# Tuning a nanobody against IscA

The surface this nanobody covers is built mostly from beta strands, with a helix to one side and cysteine-bearing loops at its margin. It belongs to IscA, an iron-binding protein of Fe-S cluster assembly, here from Bacillales.

Target sequence: MKISAEGKNYLDQILADSEVKTLRFFGVQGCCGMHLSVAIDPVQETDTVQTIEGINVAIDASIAPQLTDVKIHAEEEQGEIGLVLIGYTPTSC

Starting nanobody: QVQLQESGGGLVQAGGSLRLSCAASGSTRIYRRPGWYRQAPGKQREFVAISNADSPKSAGSVKGRFTISRDNAKNTVYLQMNSLEPEDTAVYYCNVNIFGLEYWGQGTQVTVSA

The predicted pose of the binder on its target:
Amino acid sequence: MKISAEGKNYLDQILADSEVKTLRFFGVQGCCGMHLSVAIDPVQETDTVQTIEGINVAIDASIAPQLTDVKIHAEEEQGEIGLVLIGYTPTSC
Amino acid sequence: QVQLQESGGGLVQAGGSLRLSCAASGSTRIYRRPGWYRQAPGKQREFVAISNADSPKSAGSVKGRFTISRDNAKNTVYLQMNSLEPEDTAVYYCNVNIFGLEYWGQGTQVTVSA
Repeated sequence: MKISAEGKNYLDQILADSEVKTLRFFGVQGCCGMHLSVAIDPVQETDTVQTIEGINVAIDASIAPQLTDVKIHAEEEQGEIGLVLIGYTPTSC
Repeated sequence: QVQLQESGGGLVQAGGSLRLSCAASGSTRIYRRPGWYRQAPGKQREFVAISNADSPKSAGSVKGRFTISRDNAKNTVYLQMNSLEPEDTAVYYCNVNIFGLEYWGQGTQVTVSA
């Protein structure tokens, strides 16, 4: 997993205001199968943890293989900066 | 920092009703796909309902019984739960997506007795 300069800059700002300093990736049961959640959330015991560009990233072991080639990015939309995952296709139905 | 707080949970008999509320602090942007999920002991957190811009969606197991709504003036999302059954017992979490980052509340316990 990688992070772009834009992604790092966005996350540095968000995490500076947070008591929790970890970006967590985990699956929940969504409306059409697995929903990937990307949240500022404490590390869980079964998470795979890594530091990417100074960002602490925790990944639920059950979904880690799906995120190997994913890049954490940020882009502007309608005057707002938002997080984008490059190389991940959300489940649709 | 955005924080979500659920309320309105409690103990109710089967066939009863509850209305859950989810209020945001630290932001007024509780407008992108607000949703409700639930987690029973020993199970994965699962989808209950979401409020899309076009129309709400709900899980098949709660279809027709649970209704998601929102009050934009109060920046609050609601879950009206009717005809409650013991299998609806769980911790209920509200969830919002604000530009790719998801925020979760701490949860409110709903217990439905036979």

All structures and outcomes here are computed, and none has been checked in the lab. Numbering runs sequentially along each chain and follows no antibody scheme.

At the start, nanobody framework residues Tyr37, Gln44 to Phe47 and Trp104 cover the target from Phe26 to Cys31. In the third binding loop, CDR3, Phe99 and Glu102 form backbone hydrogen bonds with target Leu83 and Val38, while Leu101 rests against target Val38, Ala39 and Ile40. Each trial applies script-chosen mutations to the working design, meaning the best one so far.

## Trial 1: Glu102Asn

Does Glu102Asn raise, lower or preserve binding?

Result: It lowers predicted binding. Besides its backbone bond, Glu102 lies against target His35 and Ser37 and hydrogen bonds to both. Asparagine is shorter and uncharged, so it may serve this polar pair less well, though the variant's pose is too uncertain to tell.

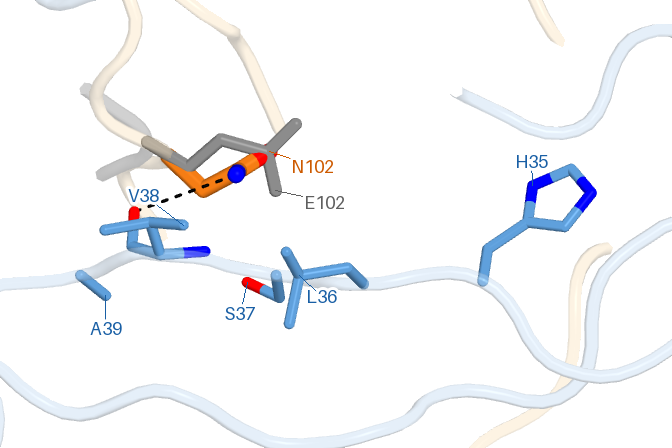
Glu102Asn near target His35, Ser37 and Val38, with the old side chain gray, the new one orange and target residues blue. These views use one predicted model apiece and draw its polar contacts as dashes; the discussion ignores those that don't recur across predictions.

## Trial 2: Leu101Ile + Glu102Lys

Does Leu101Ile + Glu102Lys reduce the nanobody's affinity?

Result: Yes, predicted affinity drops sharply, and no reliable pose emerges. Isoleucine moves a branch closer to the backbone beside target Val38, and lysine reverses the charge facing target His35 and Ser37. Either could be responsible.

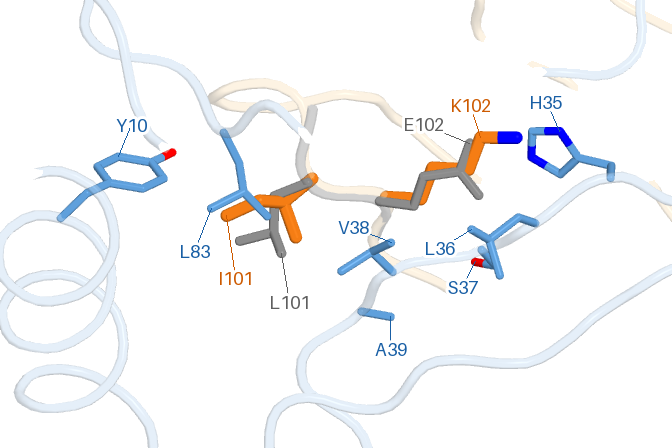
Leu101Ile + Glu102Lys laid onto the earlier pose, near target His35, Ser37 and Val38.

## Trial 3: Phe99Val + Leu101Tyr

Does Phe99Val + Leu101Tyr undermine what the working design does well?

Result: Yes, it badly undermines modelled binding. Valine removes the ring that rested on target Glu80, and tyrosine brings a large, polar-tipped ring to leucine's hydrophobic patch. The nanobody cannot be placed with confidence, and the two effects cannot be separated.

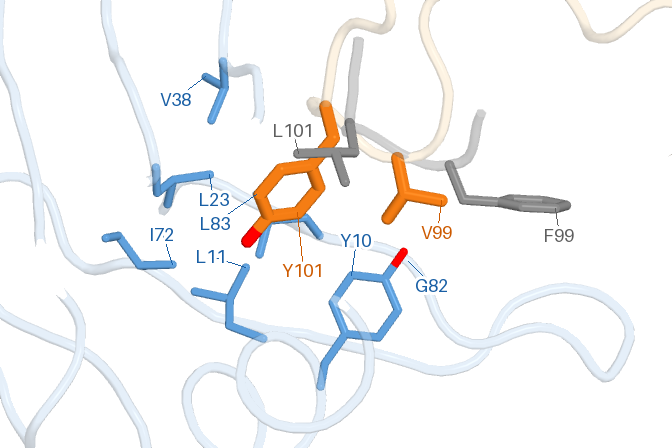
Phe99Val + Leu101Tyr laid onto the earlier pose, near target Tyr10, Val38 and Leu83.

## Trial 4: Gly100Leu + Glu102Tyr

Gly100Leu + Glu102Tyr: keep or toss?

Result: Toss; binding is predicted to be far worse. Gly100 only grazes target Val38 and Leu83, but that need not mean there is room for leucine. Tyrosine also replaces the carboxylate bonded to target His35 and Ser37. With the pose unresolved, both remain suspects.

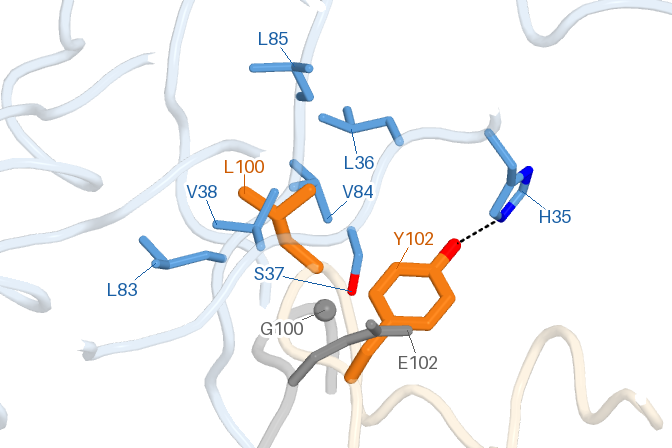
Gly100Leu + Glu102Tyr near target His35, Ser37, Val38 and Leu83.

## Trial 5: Lys57Ala

If built, would Lys57Ala beat the working design?

Result: Probably not; it is expected to fall short. Lys57, in CDR2, just brushes target Cys93, yet the alanine variant has no dependable pose. So faint a contact does not readily explain the loss.

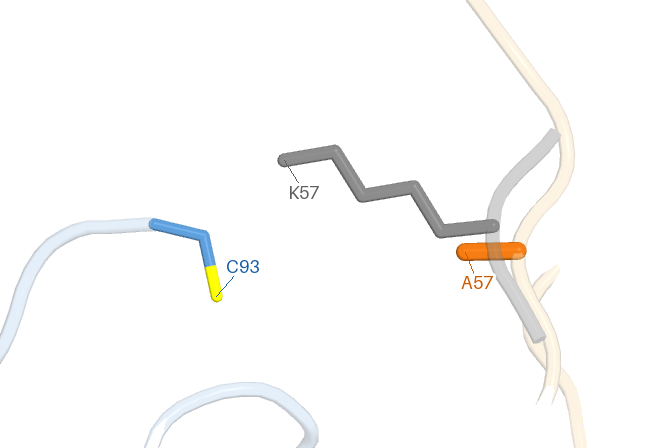
Lys57Ala beside target Cys93.

## Trial 6: Lys57Ser + Leu101Arg

Does binding rise, fall or hold with Lys57Ser + Leu101Arg?

Result: Computed binding falls steeply, and the nanobody's placement becomes uncertain. Arginine puts a charge where leucine met the hydrophobic target residues Val38 and Ile40, which is probably costly. Shortening Lys57 may contribute too, given the alanine result.

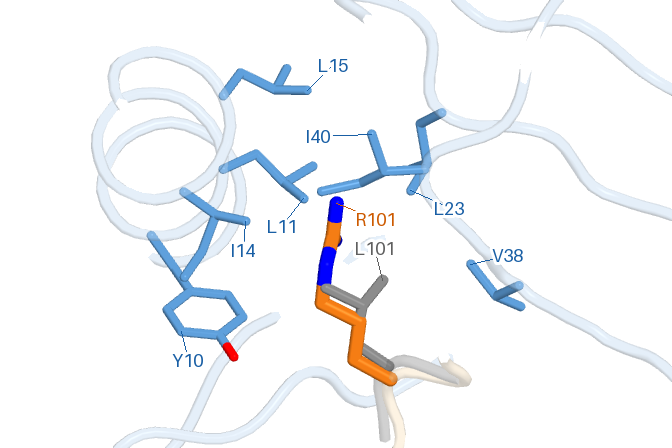
Leu101Arg laid onto the earlier pose, near target Ile14, Val38 and Ile40.

## Trial 7: Leu101Phe

Does Leu101Phe weaken affinity for IscA?

Result: Yes, predicted affinity is much weaker, with no trustworthy pose. Phenylalanine is hydrophobic like leucine but larger and flatter. This suggests that the patch around target Val38 and Ile40 selects for shape as well as greasiness.

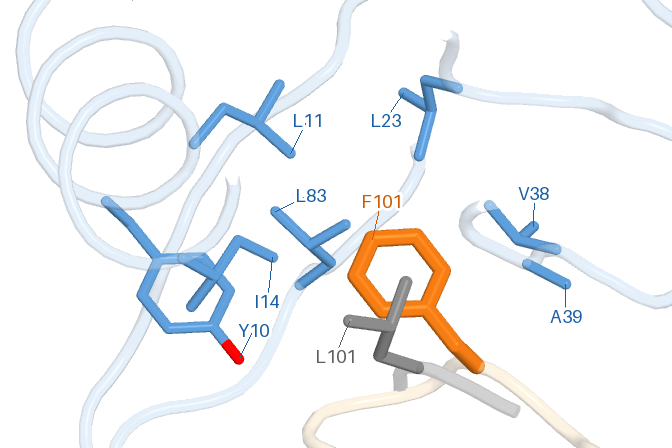
Leu101Phe among target Tyr10, Ile14, Val38 and Leu83.

## Trial 8: Phe99Thr

Does Phe99Thr undercut the working design?

Result: No, it builds on it, improving predicted binding. Threonine keeps the contact with target Glu80 and the backbone bond to Leu83. It also hydrogen bonds to target Tyr10 through both its side chain and its backbone, which plausibly explains the gain. Phe99Thr enters the working design.

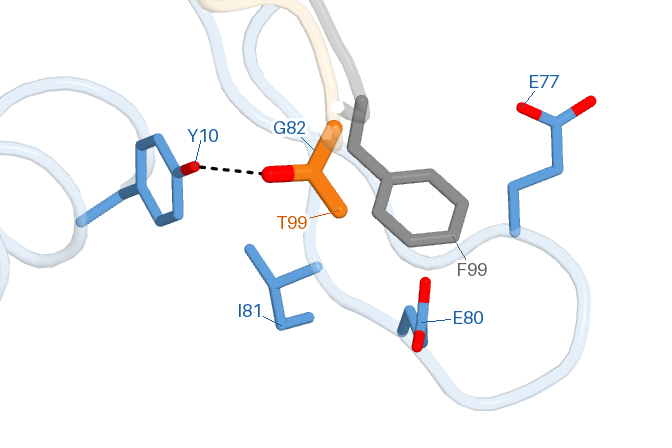
Phe99Thr near target Tyr10, Glu80 and Gly82.

## Trial 9: Arg32His + Gly100Asn

Is Arg32His + Gly100Asn one to keep or toss?

Result: Toss; modelled binding worsens greatly. In CDR1, histidine gives up Arg32's faint contacts with target Gln78 and Glu80. Asn100 presses against target Leu83 and hydrogen bonds to its backbone, but neighbouring Leu101 loses a contact with target Ile14. The new bond may come at the expense of the loop's fit.

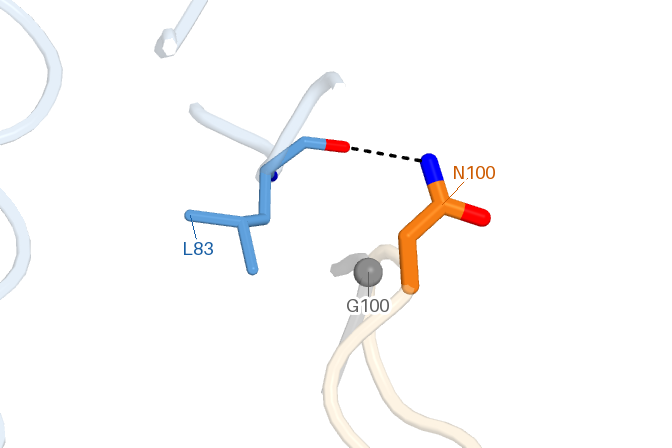
Gly100Asn beside target Leu83.

## Trial 10: Gly100Asn

Would Gly100Asn alone outperform the working design?

Result: Probably not; it is predicted to fall far short, with no settled pose. Replacing the glycine beside target Val38 and Leu83 is therefore harmful even with Arg32 intact. The loop may need glycine's small size or its unusual backbone freedom.

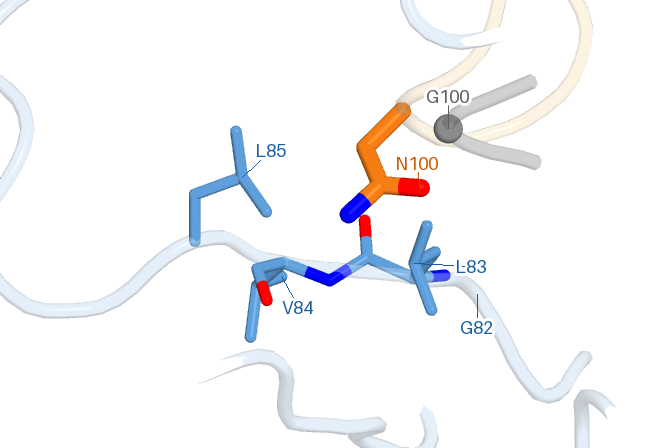
Gly100Asn laid onto the earlier pose, near target Gly82 to Leu85.

## Trial 11: Arg29Pro + Gly100Leu

Does Arg29Pro + Gly100Leu strengthen, weaken or preserve binding?

Result: It greatly weakens predicted binding and leaves the pose in doubt. Arg29, initially salt-bridged to target Glu80, only skims it in the working design. Proline could distort CDR1, but the previous trial suggests that losing Gly100 may be enough.

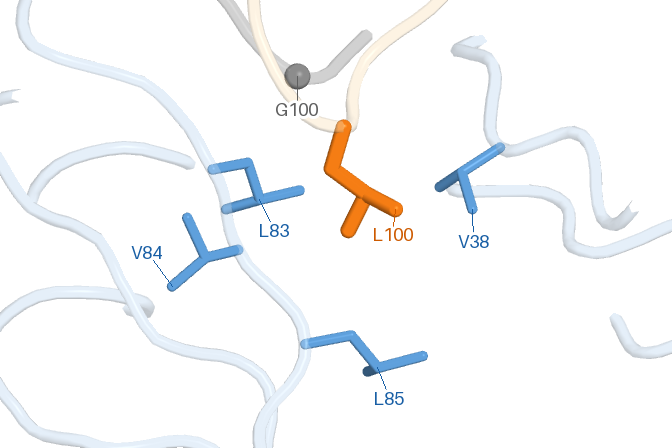
Gly100Leu near target Val38, Leu83 and Leu85.

## Trial 12: Lys57Arg + Thr99Arg

Does Lys57Arg + Thr99Arg reduce affinity?

Result: No, it raises predicted affinity, and both mutations are carried forward. Arg57 settles against target Cys93, which lysine only brushed. Arg99 loses threonine's side-chain bond to target Tyr10 but keeps the backbone bonds to Tyr10 and Leu83, and its positive charge may suit its contact with Glu80. The nanobody's Gln1 also gains contact with target Ser18. Neither mutation can be credited alone.

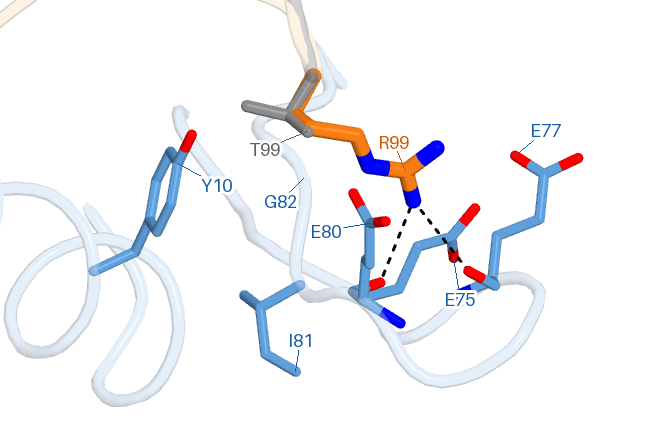
Thr99Arg near target Tyr10, Glu75, Glu77 and Glu80.

## Trial 13: Ile30Asn + Glu102Asp

Does Ile30Asn + Glu102Asp erode the working design's strengths?

Result: No, modelled binding keeps pace, though the pair is not adopted. Asn30 hydrogen bonds to target Glu80, whereas isoleucine had no steady partner, and Arg99 gains contact with target Ile81. The shorter Asp102 keeps its bonds to target Ser37 and Val38 but loses His35. Gains and losses may cancel.

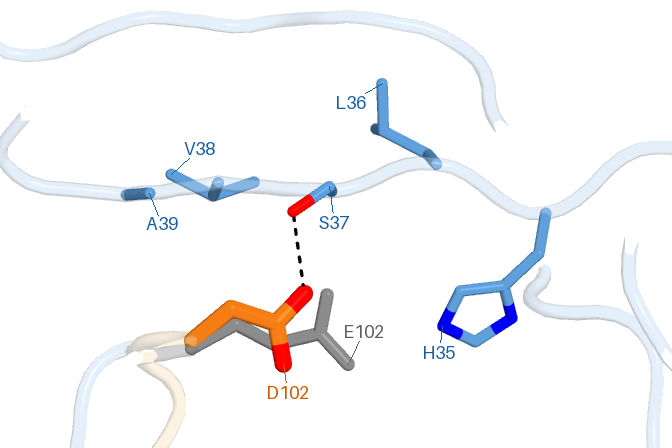
Glu102Asp near target His35, Ser37 and Val38.

## Trial 14: Ile30Asn + Pro56Ile

Ile30Asn + Pro56Ile: keep or toss?

Result: Keep; predicted binding improves, and both join the working design. The contacts do not explain why. Neither original residue touched the target steadily, Ile56 still does not, and Asn30 only grazes target Glu80. An indirect effect on loop shape is possible.

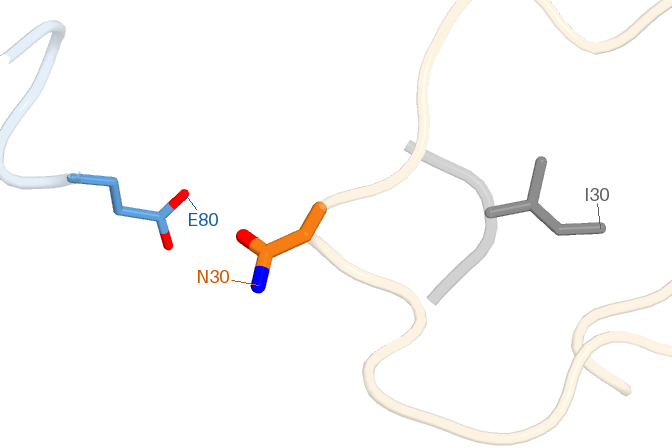
Ile30Asn near target Glu80, with the old binder laid onto the new pose.

## Trial 15: Glu102Leu

Would a Glu102Leu variant bind better than the working design?

Result: Probably not; it is expected to trail far behind. Leucine keeps the backbone bond to target Val38 and touches Phe26 and Ser37, but its side chain cannot hydrogen bond to His35 or Ser37. Framework Arg45 and Glu46 also lose their hold on target Val28 and Gln29. New links from Asn30 to target Glu80 and from Arg32 to target Glu77 apparently fail to compensate.

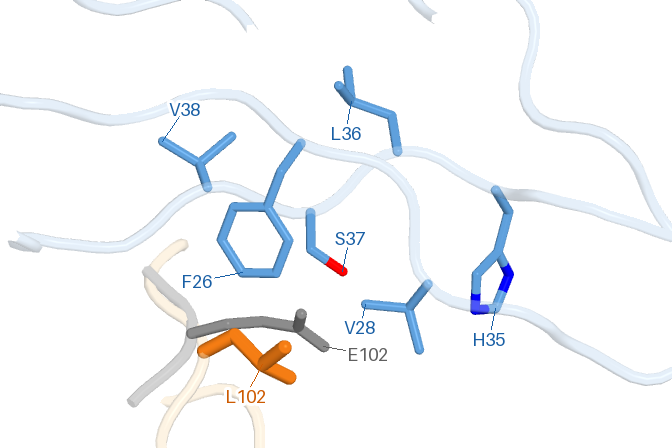
Glu102Leu near target Phe26, Val28, His35 and Ser37.

## Trial 16: Arg99Asn + Gly100Thr

Does Arg99Asn + Gly100Thr raise, lower or maintain binding?

Result: It lowers computed binding by a wide margin. Asn99 loses the backbone bonds to target Tyr10 and Leu83 and merely skims Glu80 to Leu83, while the nanobody's Trp104 loses its packing against target Ser37. Thr100 does bond to the Leu83 backbone, but, as with Asn100, that bond accompanies losses nearby.

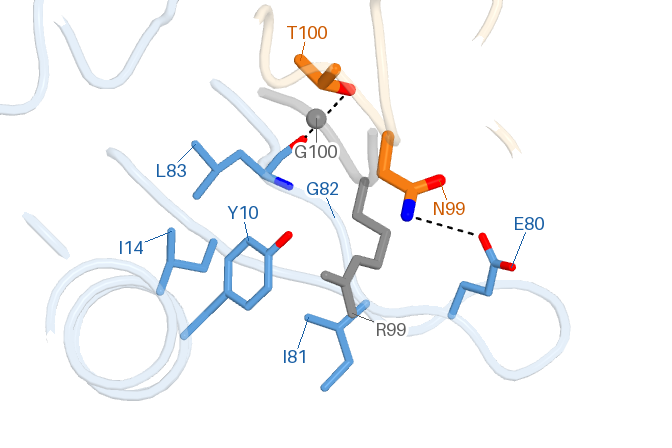
Arg99Asn + Gly100Thr near target Tyr10, Glu80 and Leu83.

## Trial 17: Arg57Leu

Does Arg57Leu cost the nanobody affinity?

Result: No, predicted affinity stays about the same, and the working design retains Arg57. Leucine trades arginine's packing against target Cys93 for light touches on Cys31 and Cys93, while Asn30 gains a hydrogen bond to target Glu80. A positive charge at position 57 seems dispensable.

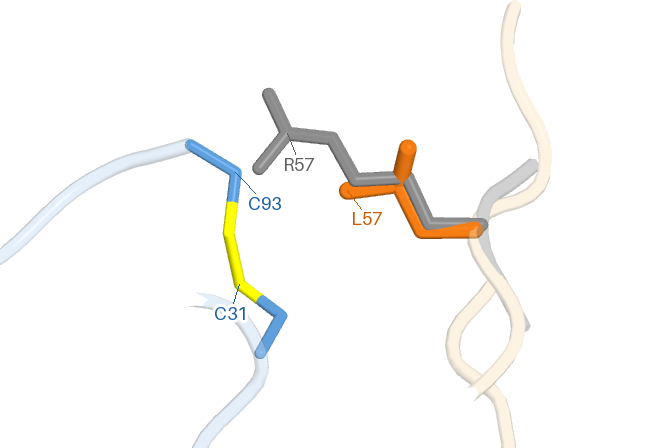
Arg57Leu beside target Cys31 and Cys93.

## Trial 18: Arg29Leu + Leu101Ser

Does Arg29Leu + Leu101Ser undermine the working design?

Result: Yes, modelled binding suffers severely, and no convincing pose is found. By now Arg29 has no steady target contact, whereas Leu101 nestles among target Ile14, Val38, Ile40 and Leu83. Small, polar serine would fill that pocket poorly, making it the likelier cause, though it is not tested alone.

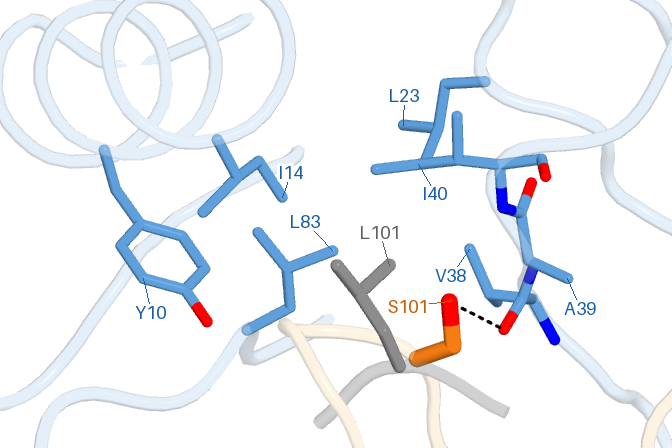
Leu101Ser among target Ile14, Val38, Ile40 and Leu83.

## The design with Ile30Asn + Pro56Ile + Lys57Arg + Phe99Arg

The best design overall comes from trial 14. It has a confidently modelled interface and is predicted to bind far better than the starting nanobody.

Final sequence: QVQLQESGGGLVQAGGSLRLSCAASGSTRNYRRPGWYRQAPGKQREFVAISNADSIRSAGSVKGRFTISRDNAKNTVYLQMNSLEPEDTAVYYCNVNIRGLEYWGQGTQVTVSA

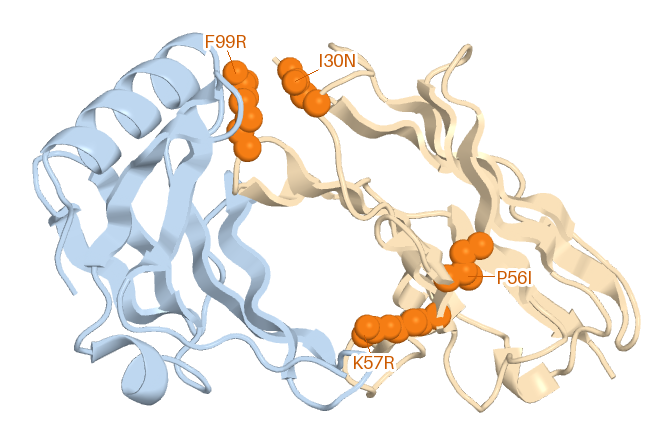
The final complex, with IscA pale blue, the nanobody pale orange and the side chains of Ile30Asn, Pro56Ile, Lys57Arg and Phe99Arg as orange spheres.

## What IscA wants from a binder

The predictions favor a CDR3 that forms backbone bonds with target Val38 and Leu83 and places leucine at position 101, in the pocket those residues share with Ile14 and Ile40. Position 100 does best as glycine. Position 102 favors an acidic side chain: glutamate reaches both target His35 and Ser37, and aspartate keeps pace when paired with Ile30Asn. At position 99, the favored designs carry threonine or arginine, polar residues that lie against target Glu80 while their backbone bonds to Tyr10.

Framework Tyr37, Arg45, Glu46, Phe47 and Trp104 carry much of the remaining interface, around target Val28 and Gln29, although no trial varies them. Near target Cys93, position 57 accepts arginine or leucine, while alanine fares worse than lysine, so size may matter more than charge. Asn30 and Ile56 help as a pair, for unclear reasons.

The predictions argue against adding a side chain at 100, putting an aromatic, charged or small polar residue at 101, or removing the acid at 102, though some of that evidence comes from paired mutations. They also show that a new hydrogen bond is no guarantee of improvement when established contacts are lost alongside it.